The target is a YhcH/YjgK/YiaL family protein from Pasteurellaceae.

Target sequence: MIFGHISNVNPNPYPQAIRLALEYLTKTDFDAMTPGRYSLKGDKIYVQVLDLETKPKAEYLPEIHRTFIDVQYLHAGTEIMAVSPDLGNNPVAIEYDPERDILYYAEVENEQELHCQPGNFAVFFPEDTHRAAIYDGSGKIRKIVVKIALSEIEESL

Starting nanobody, numbered sequentially along the chain: EVQLVESGGGVVQPGGSLRLSCAASGFTVYDYVMSWVRQAPGKGPEWVSRITAKSDKTYYADSVKGRFTISRDNSKNTLYLQMNSLRPEDTALYYCARWDYPEHRFLSSSQGTLVTVSS

Computed backbone of the complex, before any changes:
Amino acid sequence: MIFGHISNVNPNPYPQAIRLALEYLTKTDFDAMTPGRYSLKGDKIYVQVLDLETKPKAEYLPEIHRTFIDVQYLHAGTEIMAVSPDLGNNPVAIEYDPERDILYYAEVENEQELHCQPGNFAVFFPEDTHRAAIYDGSGKIRKIVVKIALSEIEESL
Amino acid sequence: EVQLVESGGGVVQPGGSLRLSCAASGFTVYDYVMSWVRQAPGKGPEWVSRITAKSDKTYYADSVKGRFTISRDNSKNTLYLQMNSLRPEDTALYYCARWDYPEHRFLSSSQGTLVTVSS
Repeated sequence: MIFGHISNVNPNPYPQAIRLALEYLTKTDFDAMTPGRYSLKGDKIYVQVLDLETKPKAEYLPEIHRTFIDVQYLHAGTEIMAVSPDLGNNPVAIEYDPERDILYYAEVENEQELHCQPGNFAVFFPEDTHRAAIYDGSGKIRKIVVKIALSEIEESL
Repeated sequence: EVQLVESGGGVVQPGGSLRLSCAASGFTVYDYVMSWVRQAPGKGPEWVSRITAKSDKTYYADSVKGRFTISRDNSKNTLYLQMNSLRPEDTALYYCARWDYPEHRFLSSSQGTLVTVSS
């Protein structure tokens, strides 16, 4: 996983698809956008603009994706993003759904909490279990999730 | 249109038993991951138990393993929590929740049912 702040990131070391996502997050006025899905490159790279209520951690399940990478960016409010490396030994709560590209675990070990402020972002790869929108002082947030097909990373070289 | 109504709470002595019910409407309980959550006075919500969709695999928090049993009756569209060997630390507001794919979280009733374990 990658954790940083959009105001101080060097995108040059990252794969081209991740660099495109970070540059988009830097340059876009999300206050001017409505919640919804926007395409950056067909179905391979797309953006979700989300207005969410934050809830206690217990209301969320840790999740993984198999065919997409998440670039999650906090635009307004505060949240916790929780993360743990997937070692293949977590109990499954909800089996993999290929249409949603998601599997949920019942629990994970050694979960780390990222206390996020506006401008913080995280990149979650398929091996990174995560749950987000966890309450950390703000009842409501605006966040952006850029979804990058894993094939776009493998082709970026 | 989705509703969850909890019942079966009350006051019980340590070592006692209670069975909580969660009557569901607006969806079929069998088709969803269902959960029990509790909130003790002055504490945050704590996950208690979960049952999988379209199967009967069950999961429990370590604090309740061997004492609590989650189940459902599909003919009554109802989720249950059988609580045995109750302890004072089990005192909490108990509520059931359904998994909500759009929001990536459990959707819970605000009502719940109060369990008090006290001598």

All structures and binding outcomes here come from computational prediction, not from measurement.

What happens when the nanobody takes p.Lys57Ser in CDR2 together with p.Tyr101Ile in CDR3? The mutant ranks lower, so the start remains the incumbent. Lys57 only grazes the target's Glu95, while Tyr101 rests against its Ile94 and Arg100. With both replaced, the nanobody cannot be placed reliably, and neither swap can be blamed alone.

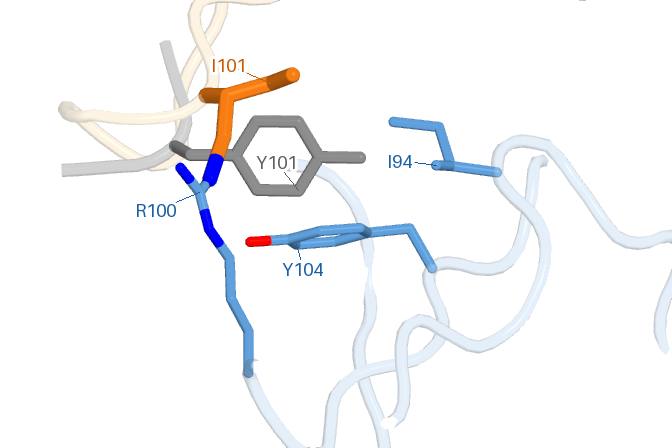
The p.Tyr101Ile swap, with the old side chain in gray, the new one in orange, and target Ile94, Arg100 and Tyr104 in blue. Here and below, any dashes link polar atoms that lie close in one sampled model; the description keeps to bonds found in a majority of the models.

How does p.Pro102Glu in CDR3 fare? It is predicted to be advantageous and is carried forward. Neither residue keeps a consistent contact with the target, so contacts do not explain the gain. Removing proline's backbone constraint may let the loop settle more comfortably.

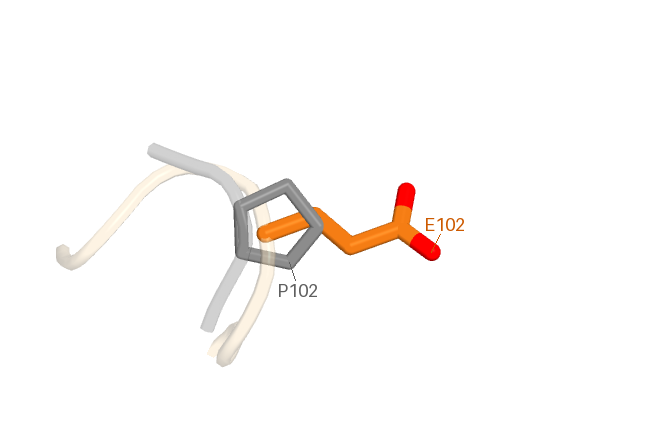
The p.Pro102Glu swap, with no target residue near enough to draw.

What does p.Trp99Pro do, near the start of CDR3? Predicted affinity decreases sharply. In the incumbent, the broad tryptophan ring lies against target Tyr60, Leu61, Ile94 and Tyr104. The mutant has no dependable pose, probably in part because proline cannot cover that largely hydrophobic patch.

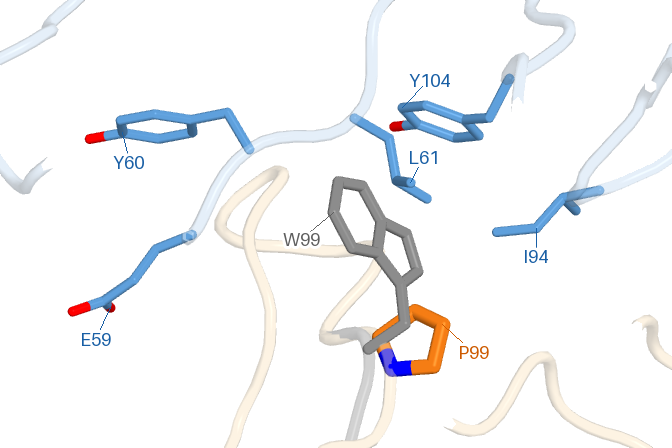
The p.Trp99Pro swap beside target Glu59, Tyr60, Leu61, Ile94 and Tyr104.

What about a small acidic residue in CDR3, p.Tyr101Asp? This mutant ranks higher and becomes the incumbent. Tyrosine's packing against target Ile94 gives way to a light touch on target Arg100. Elsewhere, the nanobody's Arg50 gains a hydrogen bond to the backbone of target Ala58, and its Thr52 stops packing against target Ala93. A small polar residue may suit this spot, though the contacts give no clear cause.

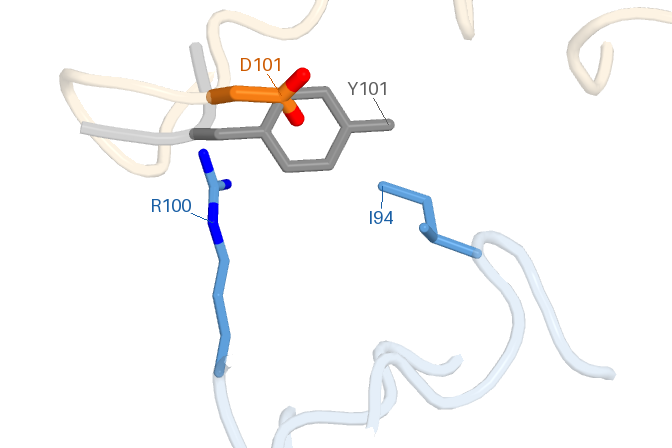
The p.Tyr101Asp swap with target Ile94 and Arg100.

How does p.Trp99Pro behave with Asp101 in place? It is again predicted to be very damaging. Tryptophan still spans target Tyr60, Leu61, Ile94 and Tyr104 in the incumbent, and no convincing pose emerges with proline. The need for the large ring seems to survive the nearby change.

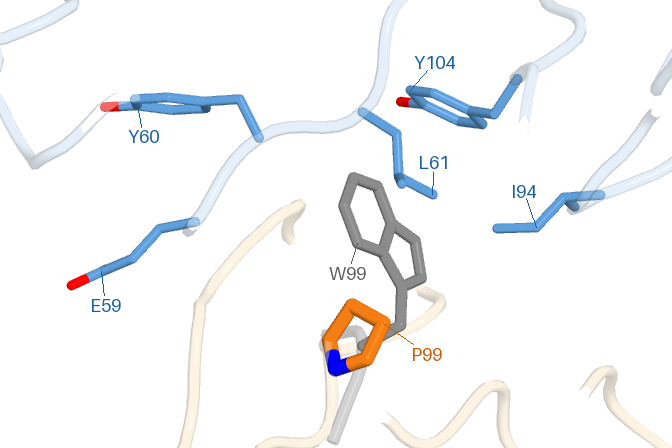
The p.Trp99Pro mutant laid onto the earlier design's pose, with target Glu59, Tyr60, Leu61, Ile94 and Tyr104.

What comes of trading one hydrophobic CDR3 residue for another, p.Phe106Leu? The mutant is predicted to bind far more weakly. Phe106 sits against target Glu59 and Leu61, and its backbone hydrogen-bonds to that of Glu59. Leucine could in principle make the same bond, yet its pose is uncertain, suggesting that the flat ring helps seat this stretch of loop.

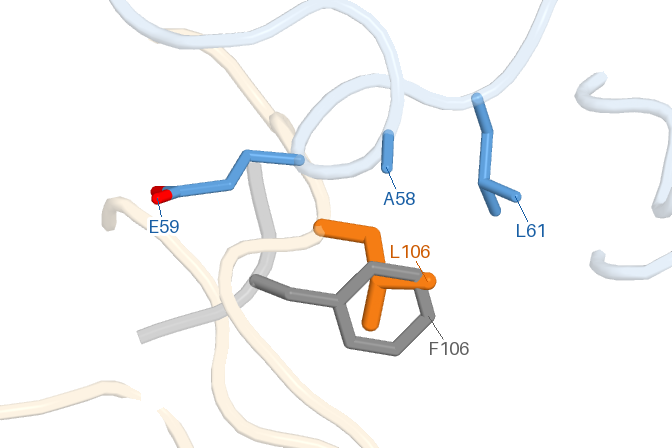
The p.Phe106Leu swap near target Ala58, Glu59 and Leu61.

And the CDR3 pair p.Trp99Tyr and p.Arg105His? Together they rank far lower. The pose shifts, and of tryptophan's target partners, tyrosine retains only Tyr60. Arg105 lies along target Lys55, Glu59 and Tyr60 and forms a salt bridge with Glu59, whereas histidine finds no lasting contact. Either loss could contribute.

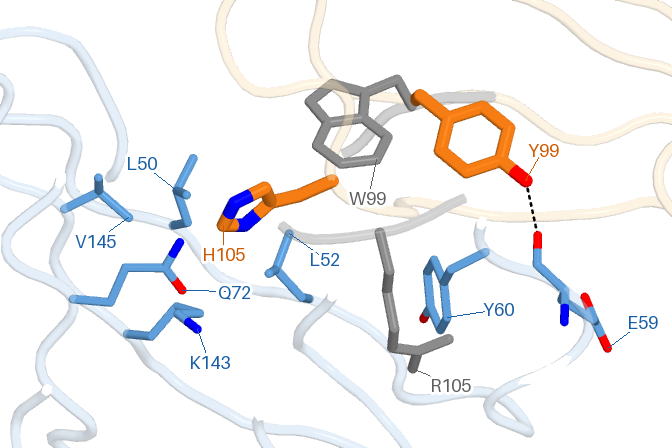
The p.Trp99Tyr and p.Arg105His swaps, with the old binder laid onto the new pose, among target residues including Glu59, Tyr60 and Gln72.

Where does p.Phe106Arg land? Far lower than the incumbent. Phenylalanine's fit against target Glu59 and Leu61 gives way to a complex that cannot be modelled with confidence. Although arginine might seem a natural partner for the glutamate, this result and the leucine one both point to a preference for the aromatic ring.

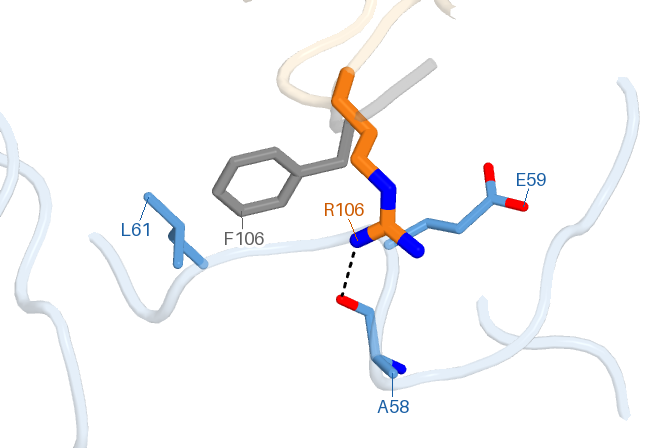
The p.Phe106Arg swap near target Ala58, Glu59 and Leu61.

What is the effect of p.Arg105Lys, which keeps the positive charge? Predicted affinity decreases steeply. Arginine pairs with target Glu59 and leans on Tyr60 and the like-charged Lys55, while the lysine mutant has no trustworthy placement. Charge alone is apparently insufficient, and arginine's flat guanidinium group may supply packing and hydrogen-bond geometry that lysine lacks.

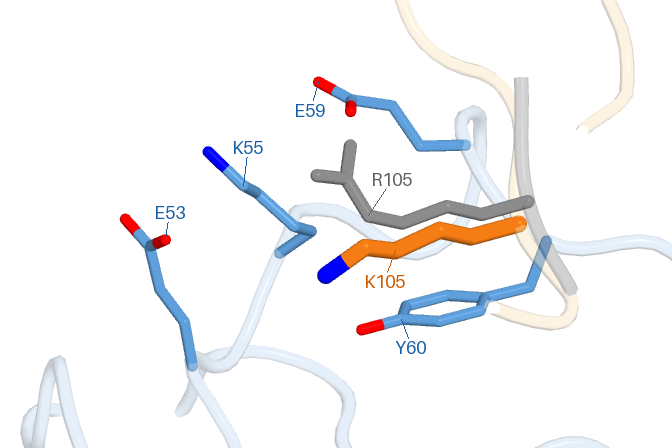
The p.Arg105Lys swap with target Glu53, Lys55, Glu59 and Tyr60.

What follows from p.Thr52Leu in CDR2 plus p.His104Gly in CDR3? The mutant is predicted to bind much more tightly, and both swaps join the incumbent. Leucine nestles against target Ala93, where threonine only skims Val92 and Ala93. Glycine gives up histidine's hydrogen bond to target Tyr104 and just brushes that residue and Tyr60. The nanobody's Arg50 also loses its hydrogen bond to the backbone of target Ala106. Better hydrophobic packing, a freer loop or both may outweigh the lost bonds, but the credit cannot be divided.

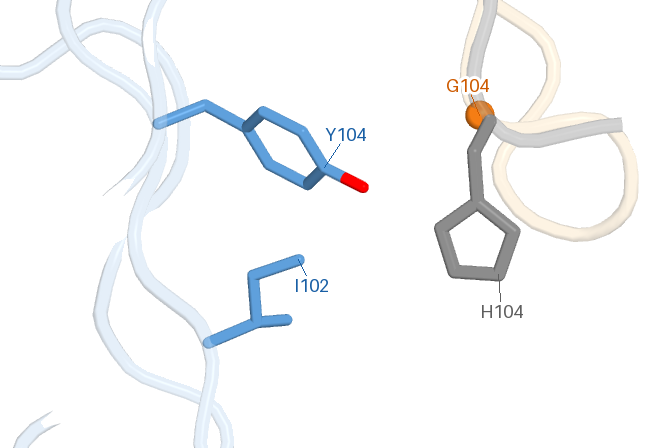
The p.His104Gly swap with target Ile102 and Tyr104.

How does p.Arg105His do on its own? It is predicted to be severely damaging. Histidine still meets target Lys55 and Tyr60, and the nanobody's Arg50 regains its bond to target Ala106, but the packing and salt bridge with target Glu59 disappear. Shorter and mostly neutral, histidine probably cannot reproduce arginine's hold on that glutamate.

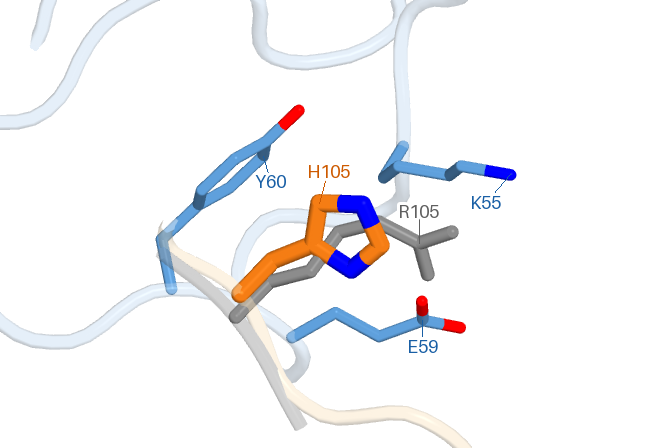
The p.Arg105His swap with target Lys55, Glu59 and Tyr60.

What does a charge reversal at the start of CDR2, p.Arg50Glu, bring? It is predicted to be tolerated, with no real gain, so the incumbent stays. Arginine hydrogen-bonds to the backbone of target Ala58 and contacts Leu61, but sits near the target's positive Arg131. Glutamate instead rests on target Ala106. Lost contacts and relieved repulsion may roughly cancel.

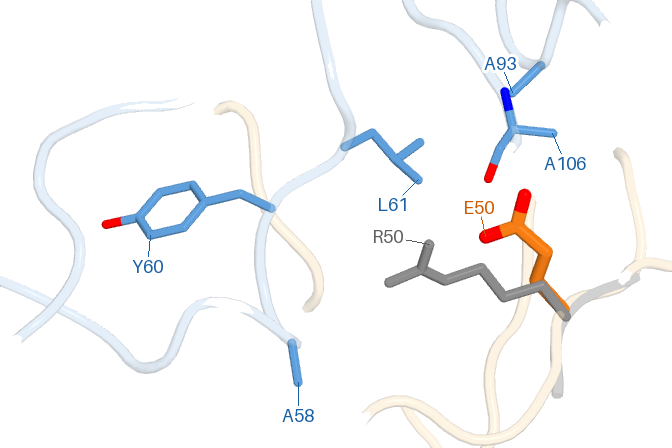
The p.Arg50Glu swap among target Ala58, Tyr60, Leu61, Ala93 and Ala106.

What if p.Arg50Thr comes with p.Tyr59Gly, on the other flank of CDR2? This mutant ranks much lower. Threonine keeps none of arginine's target contacts. Tyr59 covers target Pro91, Ala106 and Glu107, whereas glycine hardly reaches Glu107. Since position 50 accepts glutamate, the missing ring is a plausible cause, but no mutant isolates it.

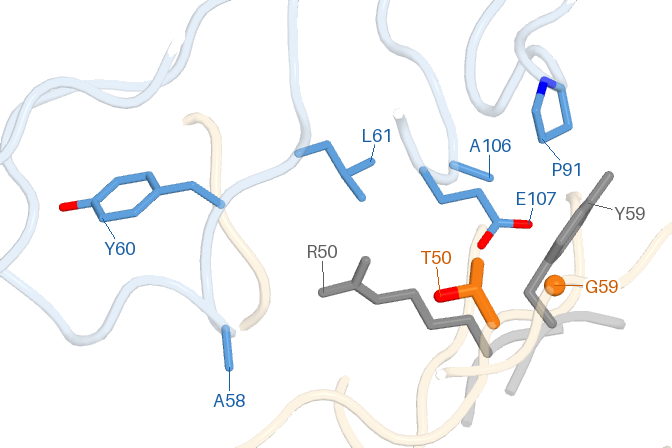
The p.Arg50Thr and p.Tyr59Gly swaps with target Ala58, Tyr60, Leu61, Pro91, Ala106 and Glu107.

How does p.Leu52Ile, a change in branching, compare? Predicted affinity is about unchanged, and leucine stays. Both side chains sit against target Ala93, which suggests that either hydrophobic shape serves. The nanobody's Arg50 recovers its hydrogen bond to the backbone of target Ala106, without evident benefit.

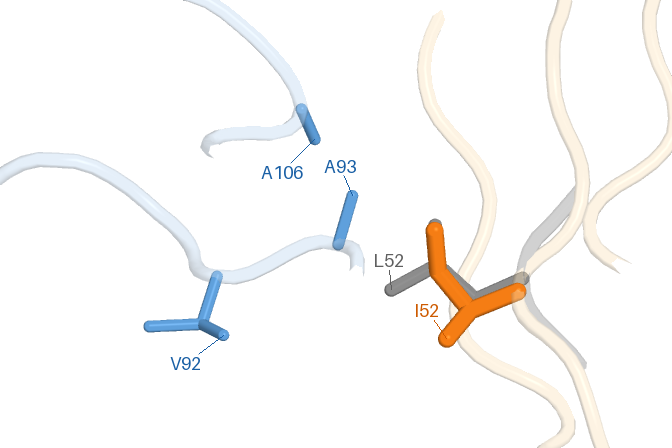
The p.Leu52Ile swap beside target Val92, Ala93 and Ala106.

What about p.Thr28Ile in CDR1 alongside p.Asp101Ser in CDR3? The pair ranks about level with the incumbent and is not kept. Position 28 has no stable target contact in either form, and serine preserves aspartate's backbone hydrogen bond with target Arg100, so the negative charge appears dispensable. Meanwhile, the nanobody's Arg50 moves its hydrogen bond from the backbone of target Ala58 to that of Ala106 and no longer sits close to target Arg131.

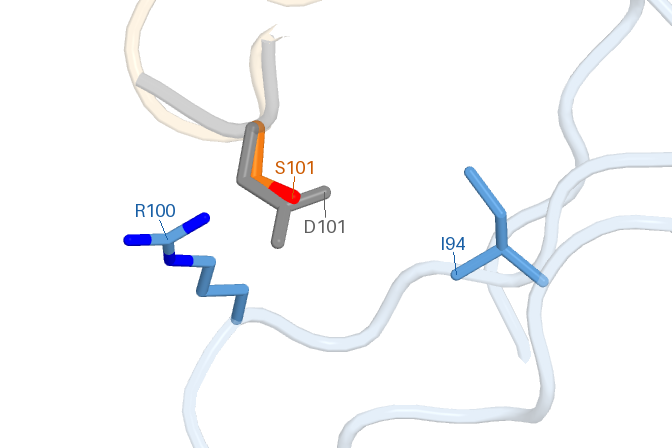
The p.Asp101Ser swap with target Ile94 and Arg100.

The best design of the series carries p.Thr52Leu, p.Tyr101Asp, p.Pro102Glu and p.His104Gly. It ranks far higher than the start, and its interface is predicted with confidence.

Its sequence: EVQLVESGGGVVQPGGSLRLSCAASGFTVYDYVMSWVRQAPGKGPEWVSRILAKSDKTYYADSVKGRFTISRDNSKNTLYLQMNSLRPEDTALYYCARWDDEEGRFLSSSQGTLVTVSS

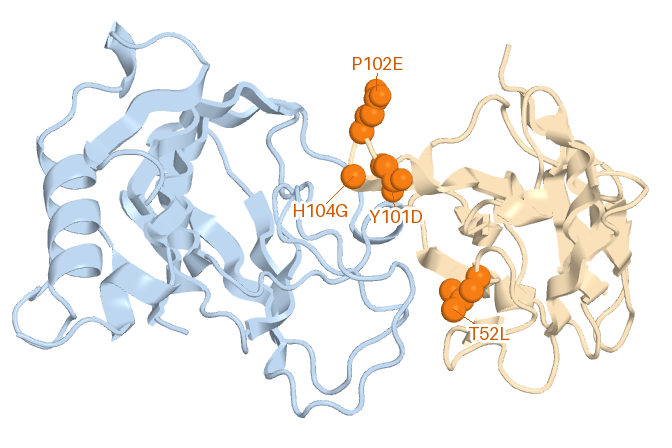
The whole final complex, with the target in pale blue, the nanobody in pale orange, and side chains that differ from the start as orange spheres.

Against this target, the predictions favor a CDR3 anchored by Trp99, Arg105 and Phe106. Position 99 wants a large aromatic ring over target Tyr60, Leu61, Ile94 and Tyr104. Position 105 wants arginine for the salt bridge to target Glu59, and position 106 wants phenylalanine against target Glu59 and Leu61. Avoid proline at 99, histidine at 105 and arginine at 106, and distrust even conservative choices such as lysine at 105 or leucine at 106.

Around that core, the predictions favor a small polar residue at 101 and glutamate over proline at 102. They also favor leucine or isoleucine at 52 together with glycine at 104. Position 50 accepts either arginine or glutamate, but avoid shrinking it and Tyr59 together. The nanobody's Val33, Pro45 and Trp47 add contacts with target Ile94, Pro56 and Ala58 respectively, though no mutant tests how much they matter.